# Side-chain replacements in a minibinder against a DNA ligase D phosphoesterase

The target was a DNA ligase D 3'-phosphoesterase domain-containing protein from Nocardioides, possibly a single domain of it.

Target sequence: MSASIFVVQRHRATTLHFDLRLEVDGVLASWAVPKEPSTDPQVKRLAVQVDDHELAHATYEDENKSIWDHGTYDSLTEPDAATAIAAGHLKFELHGARLTGVFALTRTRMNGDPKNWILVKVSGHGG

The site spanned strands and loops, combining nonpolar target residues such as P34, L46, M110 and I118 with the charged K35 and K44. A helical binder of 65 residues faced it through helices 1 and 3.

Starting binder: SYKEMRRLEKAFDEAQKFLKRFYKKNGGKITEFSPEMEEALSKMPKKLRRQFFVALFEVYLELSQ

The predicted pose of the binder on its target:
């Protein structure tokens, strides 16, 4: 049993966005999130899946990219995160400095474009 | 690309605003895909916005039981 890492990188270029990365099978499964991730269950975020990144990228920084949050995560979807991501539904718990608690990533069914997902904080009090 | 990301985010944000109106109208509780929601979807001129609306509603149902 080994801890899997997550990182959220804040990327400042022409526009600001956030890269959410989850360690899965030795690589970083990655989504570009146009708006700051939120712990408010009433807030849903668009998360656009991008190419996997190598693990070393988890600590990468430069003048336009910084670590916004990092820590470990637990997959709450059986049998594992890789299978859950392939199926388009991952529930996971984040243990970060900013992001804590249970989140979900759900792939949308959009015109054969499988890259558009929804990121949401799960749990807490309903709106 | 920047343009595509911005286009996606704009459609997503508008779809979320639309769905939020139904939450408020129904006391923060929606249990099914209603004729009223179907009518609202038919009035959305952008396919992308409609697709995000449906996706957001499905997530809402999944999480609310």
């Amino acid at each position: 049993m080994s801890a899997s890492i997550f990182v959220v990188q804040r990327h400042r270029a022409t526009t600001l966005h956030f890269d959410l990365r989850l360690e899965v099978d030795g690589v970083l499964a990655s989504w570009a999130v146009p708006k700051e991730p939120s712990t408010d269950p009433q807030v849903k975020r668009l998360a656009v899946q991008v190419d996997d990144h190598e693990l070393a990228h988890a600590t990468y920084e430069d003048e336009n990219k910084s670590i916004w949050d990092h820590g470990t995560y637990d997959s709450l979807t059986e049998p594992d995160a890789a299978t859950a991501i392939a199926a388009g539904h991952l529930k996971f718990e984040l243990h970060g400095a900013r992001l804590t608690g249970v989140f979900a990533l759900t792939r949308t069914r959009m015109n054969g474009d499988p890259k558009n997902w929804i990121l949401v904080k799960v749990s807490g009090h309903g709106g | 690309s920047y343009k595509e990301m911005r286009r996606l985010e704009k459609a997503f944000d508008e779809a979320q605003k639309f769905l939020k109106r139904f939450y408020k109208k129904n006391g923060g509780k929606i249990t099914e895909f209603s004729p009223e929601m179907e009518e609202a979807l038919s009035k959305m001129p952008k396919k992308l916005r409609r697709q995000f609306f449906v996706a957001l509603f499905e997530v809402y149902l999944e999480l609310s039981q």

All structures were computed, so every effect on binding is a prediction rather than a measurement. Each candidate carried replacements in the binder and was compared with its parent, the best design so far.

## 1. Positions 2, 5 and 58

Replacing Y with L at position 2, M with V at position 5 and E with D at position 58 was predicted to be strongly deleterious. In helix 1, L2 lost the tyrosine's contacts with target T14 and T15, while V5 kept target P34 and exchanged A32 for V48. Position 58 had hardly reached the target, so the helix 1 replacements were the likelier cause. The parent was retained.

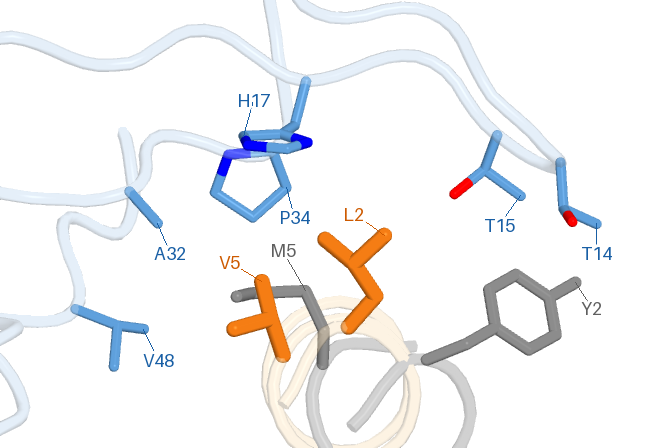
M to V at position 5 and Y to L at position 2, with old side chains gray, new ones orange and target residues, including T14, T15 and P34, blue. Throughout, dashed lines are the polar contacts of just the one model drawn; the discussion ignores those that don't recur across predictions.

## 2. Positions 4, 9 and 52

E to A at position 4, E to Q at position 9 and F to A at position 52 were together predicted to boost binding. Q9 gave up a salt bridge to target K35 but stayed against it and reached L46. In helix 3, A52 largely withdrew from target L46, M110 and N116, while binder L8 and F12 gained contact with M110, suggesting that removing the ring let helix 1 settle closer. Position 4 lay outside the interface. This candidate became the parent.

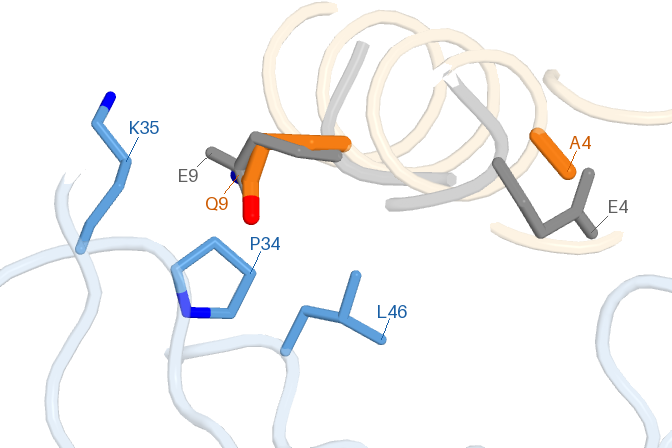
E to Q at position 9 and E to A at position 4, with target P34, K35 and L46.

## 3. Positions 52, 55 and 56

With A to L at position 52, A to F at position 55 and L to F at position 56, predicted binding was sharply reduced. The candidate could not be placed reliably and was dropped. Binder A55 had rested against target T108 and M110, and L56 against K44 and I118, so the added bulk may have crowded this face of helix 3.

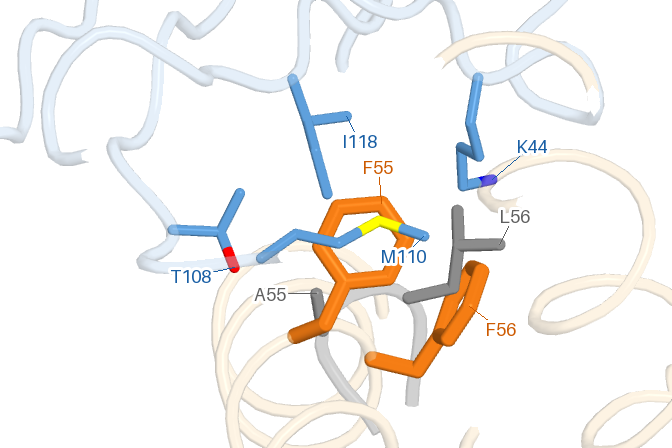
A to F at position 55 and L to F at position 56, with target K44, T108, M110 and I118.

## 4. Positions 2 and 38

Y to H at position 2 with E to Q at position 38 was predicted to be neutral. Histidine, another polar aromatic residue, preserved the contacts with target T14 and T15. Position 38, in helix 2, made no lasting contact in either form. The parent stayed.

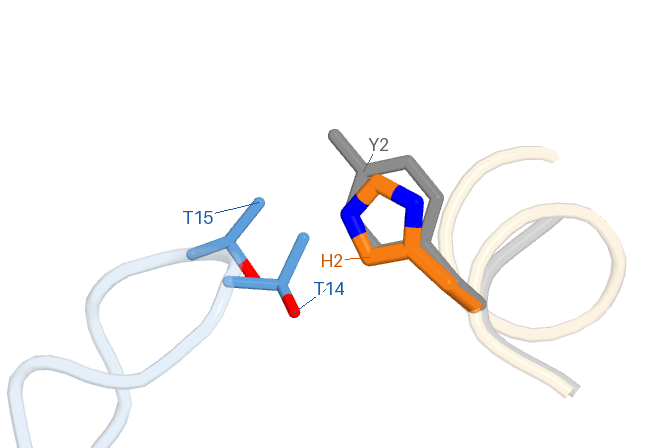
Y to H at position 2, with target T14 and T15.

## 5. Positions 16 and 52

Q to W at position 16 and A to Y at position 52 were expected to hurt greatly, and were not kept. No dependable complex emerged. Tryptophan removed the amide that had hydrogen-bonded to the target K44 backbone, and tyrosine restored bulk near target M110; either could have contributed.

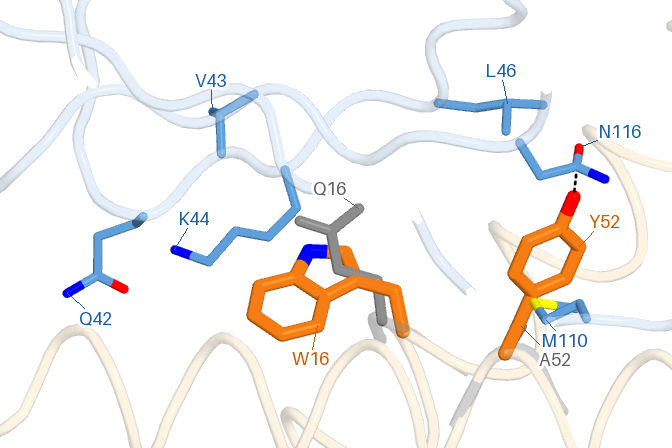
Q to W at position 16 and A to Y at position 52, with target K44, L46 and M110.

## 6. Positions 48 and 52

L to H at position 48 plus A to L at position 52 was predicted to be very harmful. H48 lost contact with target N111. L52 leaned on target M110, but helix 1 lost contacts with target Q42, K44 and N116, as though the larger residue had shifted the binder. The parent stood.

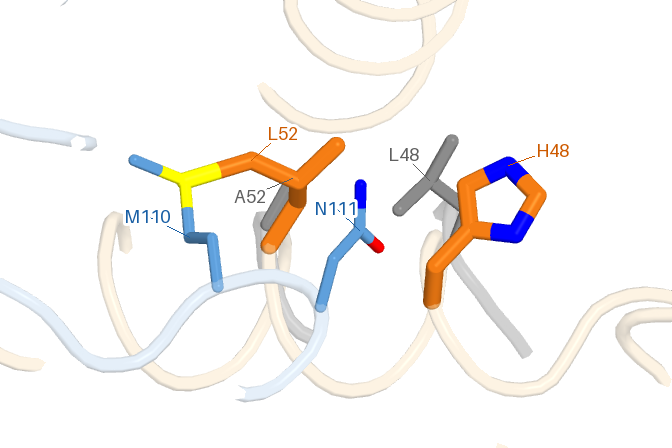
L to H at position 48 and A to L at position 52, with target M110 and N111.

## 7. Positions 6 and 12

R to E at position 6 and F to S at position 12 were predicted to diminish binding severely. The candidate had no trustworthy placement and was discarded. R6 had made no consistent contact, whereas F12 had nestled among target K44, R45, L46, M110 and I118. A small polar serine probably could not fill that space.

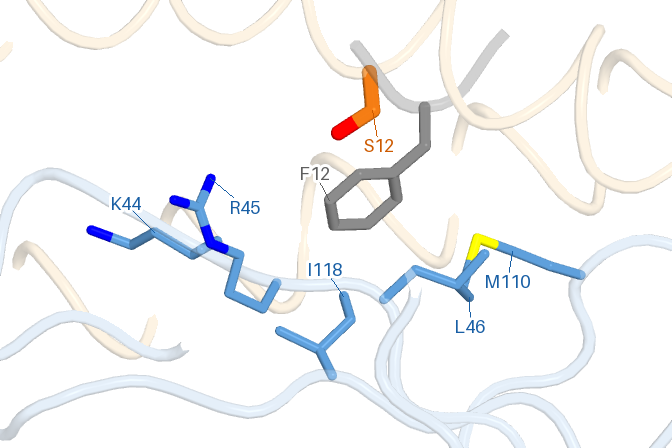
F to S at position 12, overlaid on the parent's pose, with target K44, R45, L46, M110 and I118.

## 8. Positions 23 and 63

Y to S at position 23 with L to Q at position 63 was predicted to be beneficial. Near the end of helix 3, Q63 traded nonpolar contacts with target V120 and V122 for hydrogen bonds to K44 and the backbones of P41 and K121. Binder V59 took up contact with V120, while S23 let go of target Q42. The new hydrogen bonds plausibly explained the gain, though neither replacement was tested alone. Both were carried forward.

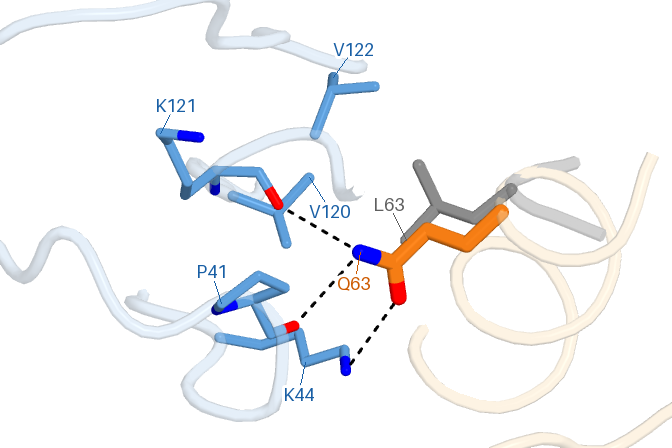
L to Q at position 63, with target P41, K44, V120 and K121.

## 9. Positions 60 and 63

After Y to W at position 60 and Q to I at position 63, predicted binding was reduced. I63 met target V120, but its nonpolar side chain could not make the glutamine's hydrogen bonds, and W60 only grazed target K44. This fitted a preference for a polar residue at position 63. Neither replacement was kept.

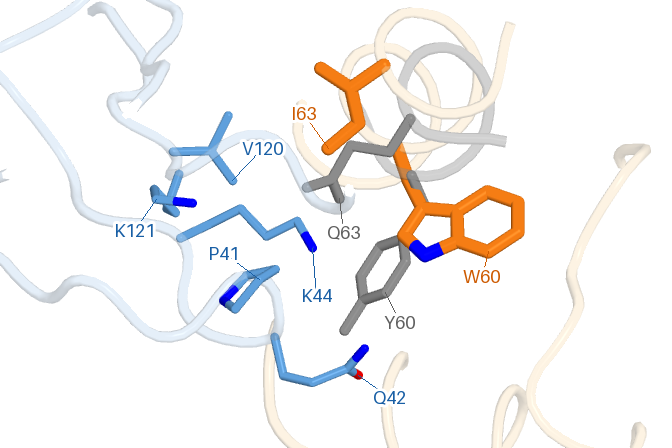
Q to I at position 63 and Y to W at position 60, with target P41, K44, V120 and K121.

## 10. Positions 2 and 52

Y to F at position 2 and A to V at position 52 were expected to hurt. F2 lost contact with target T14, hinting that the ring needed a polar group. V52 engaged target M110 more than alanine had, again without evident benefit. The parent was retained.

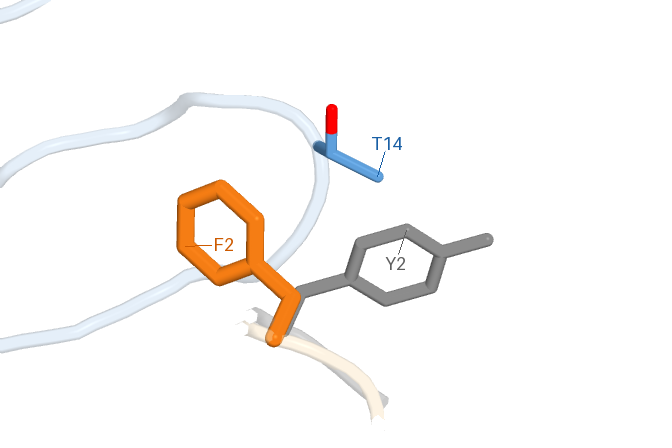
Y to F at position 2, with target T14.

## 11. Positions 8 and 16

L to H at position 8 with Q to W at position 16 was predicted to be highly deleterious. The bound arrangement was uncertain, and the candidate was dropped. L8 had lain against target L46, M110 and N116, a largely nonpolar patch that probably suited histidine poorly. However, W16 had also appeared in an earlier candidate that could not be placed.

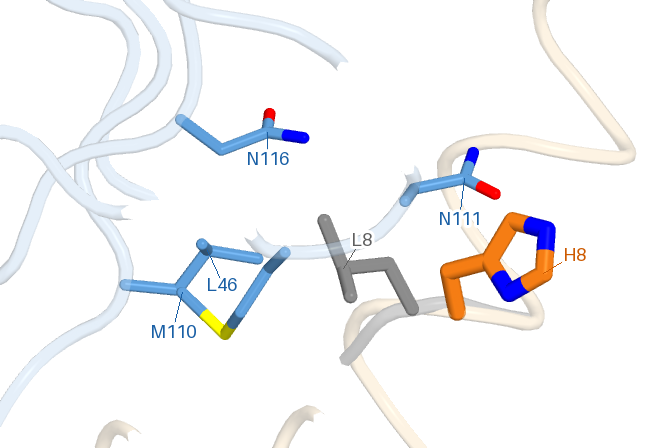
L to H at position 8, overlaid on the parent's pose, with target L46, M110 and N116.

## 12. Positions 9 and 51

Q to Y at position 9 and Q to L at position 51 were predicted to diminish binding greatly. No reliable complex was obtained, and the parent stayed. Tyrosine may have been too large beside target P34, K35 and L46, and leucine could not reproduce the hydrogen bond from binder Q51 to the target N111 backbone.

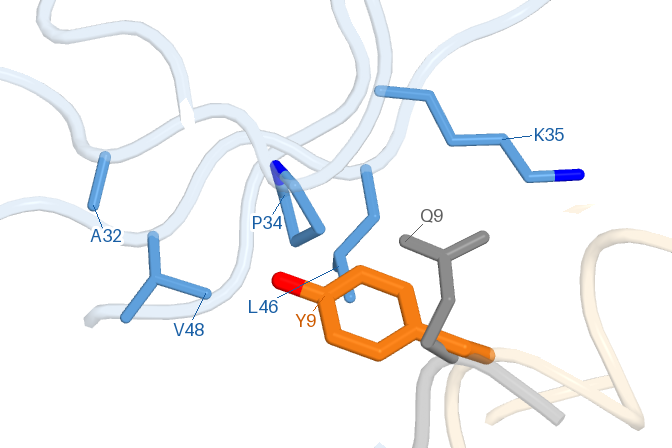
Q to Y at position 9, overlaid on the parent's pose, with target P34, K35 and L46.

## 13. Positions 8 and 56

L to M at position 8 plus L to V at position 56 was predicted to be very harmful, and was set aside. M8 kept the leucine's partners and added target N111, but the shorter V56 lost target K44 and scarcely reached I118. Looser packing there probably outweighed the contacts gained by binder M8, Y2 and R6.

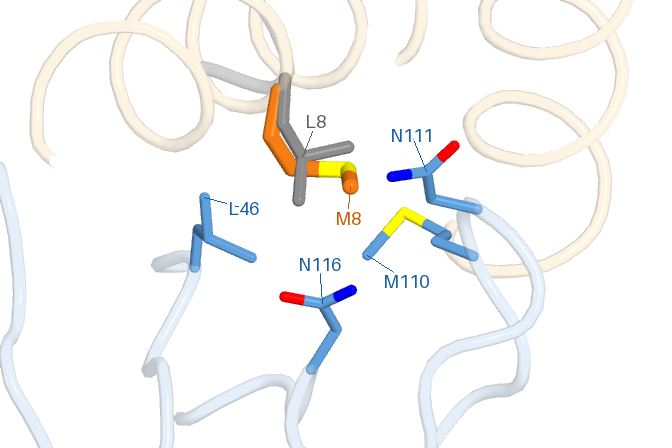
L to M at position 8, with target L46, M110, N111 and N116.

## 14. Positions 16 and 18

With Q to D at position 16 and F to V at position 18, predicted binding was improved. D16 lost the hydrogen bond to the target K44 backbone, but binder K20 gained one to the target Q42 backbone, and binder Y2 reached target A13. Position 18 remained outside the interface. Aspartate's negative charge may have complemented K44, although the contacts did not clearly explain the gain. This candidate became the parent.

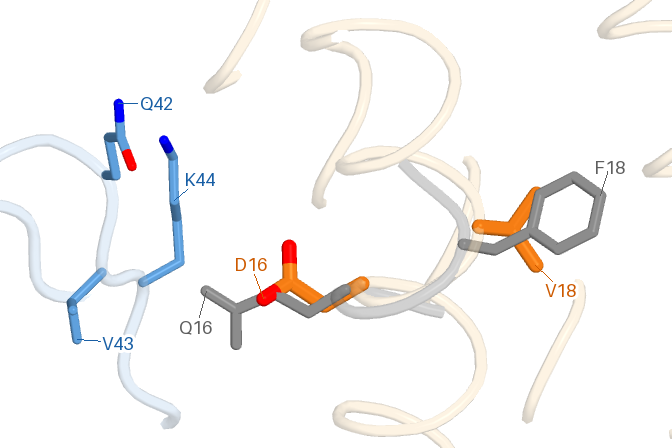
Q to D at position 16 and F to V at position 18, with target Q42, V43 and K44.

## 15. Positions 2, 8 and 13

Y to A at position 2, L to F at position 8 and D to N at position 13 were expected to hurt considerably. A2 no longer reached target A13 or T14, F8 lost target L46, and the uncharged N13 gave up the salt bridge to target K35. Any of these losses could have mattered. The parent stood.

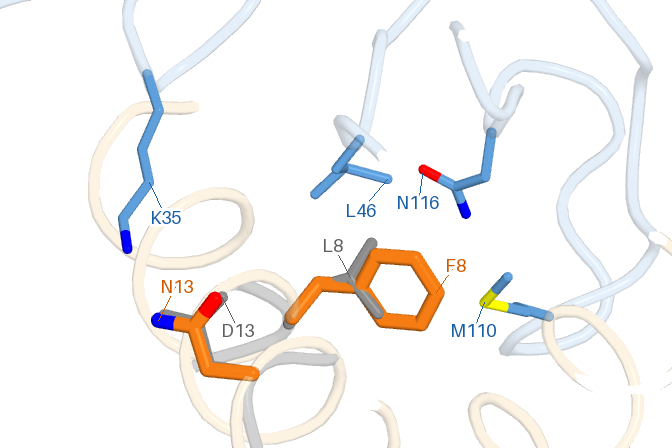
L to F at position 8 and D to N at position 13, with target K35, L46, M110 and N116.

## 16. Positions 8 and 13

L to W at position 8 with D to Y at position 13 was predicted to be strongly deleterious. The candidate found no convincing position on the target and was discarded. Tryptophan may have overfilled the space by target L46 and M110, while tyrosine removed the charge that had paired with target K35.

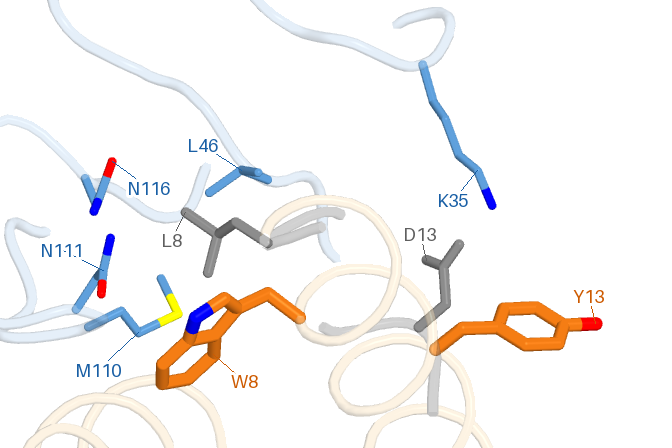
L to W at position 8 and D to Y at position 13, overlaid on the parent's pose, with target K35, L46 and M110.

## The final design and what the predictions favored

Candidate 14, which inherited the replacements of candidates 2 and 8, was the best overall. Its modeled interface was confident, and its predicted binding was greatly improved over the start.

Final binder: SYKAMRRLQKAFDEADKVLKRFSKKNGGKITEFSPEMEEALSKMPKKLRRQAFVALFEVYLEQSQ

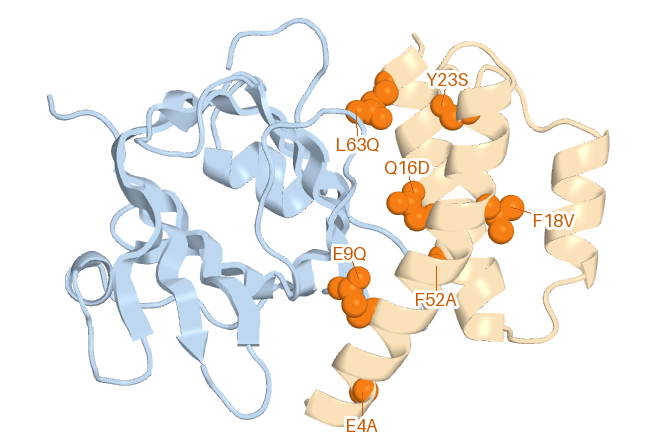
The final complex, with the target pale blue, the binder pale orange and side chains that differ from the start as orange spheres.

Because replacements always came in groups, preferences at single positions remained inferences. The predictions favored a nonpolar center of binder L8, F12 and L56 over target L46, M110 and I118, with small alanines at positions 52 and 55. Around it they favored polar binder residues: tyrosine or histidine at position 2 by target T14, an acidic D13 opposite K35, and hydrogen bonds from K20, Q51 and Q63 to the target backbone. Glutamine at position 9 and aspartate at position 16 also belonged to favored candidates.

The predictions disfavored added bulk at positions 9, 16, 52 and 55, smaller side chains at positions 12 and 56, every tested alternative to L8, and loss of the polar groups at positions 13, 51 and 63.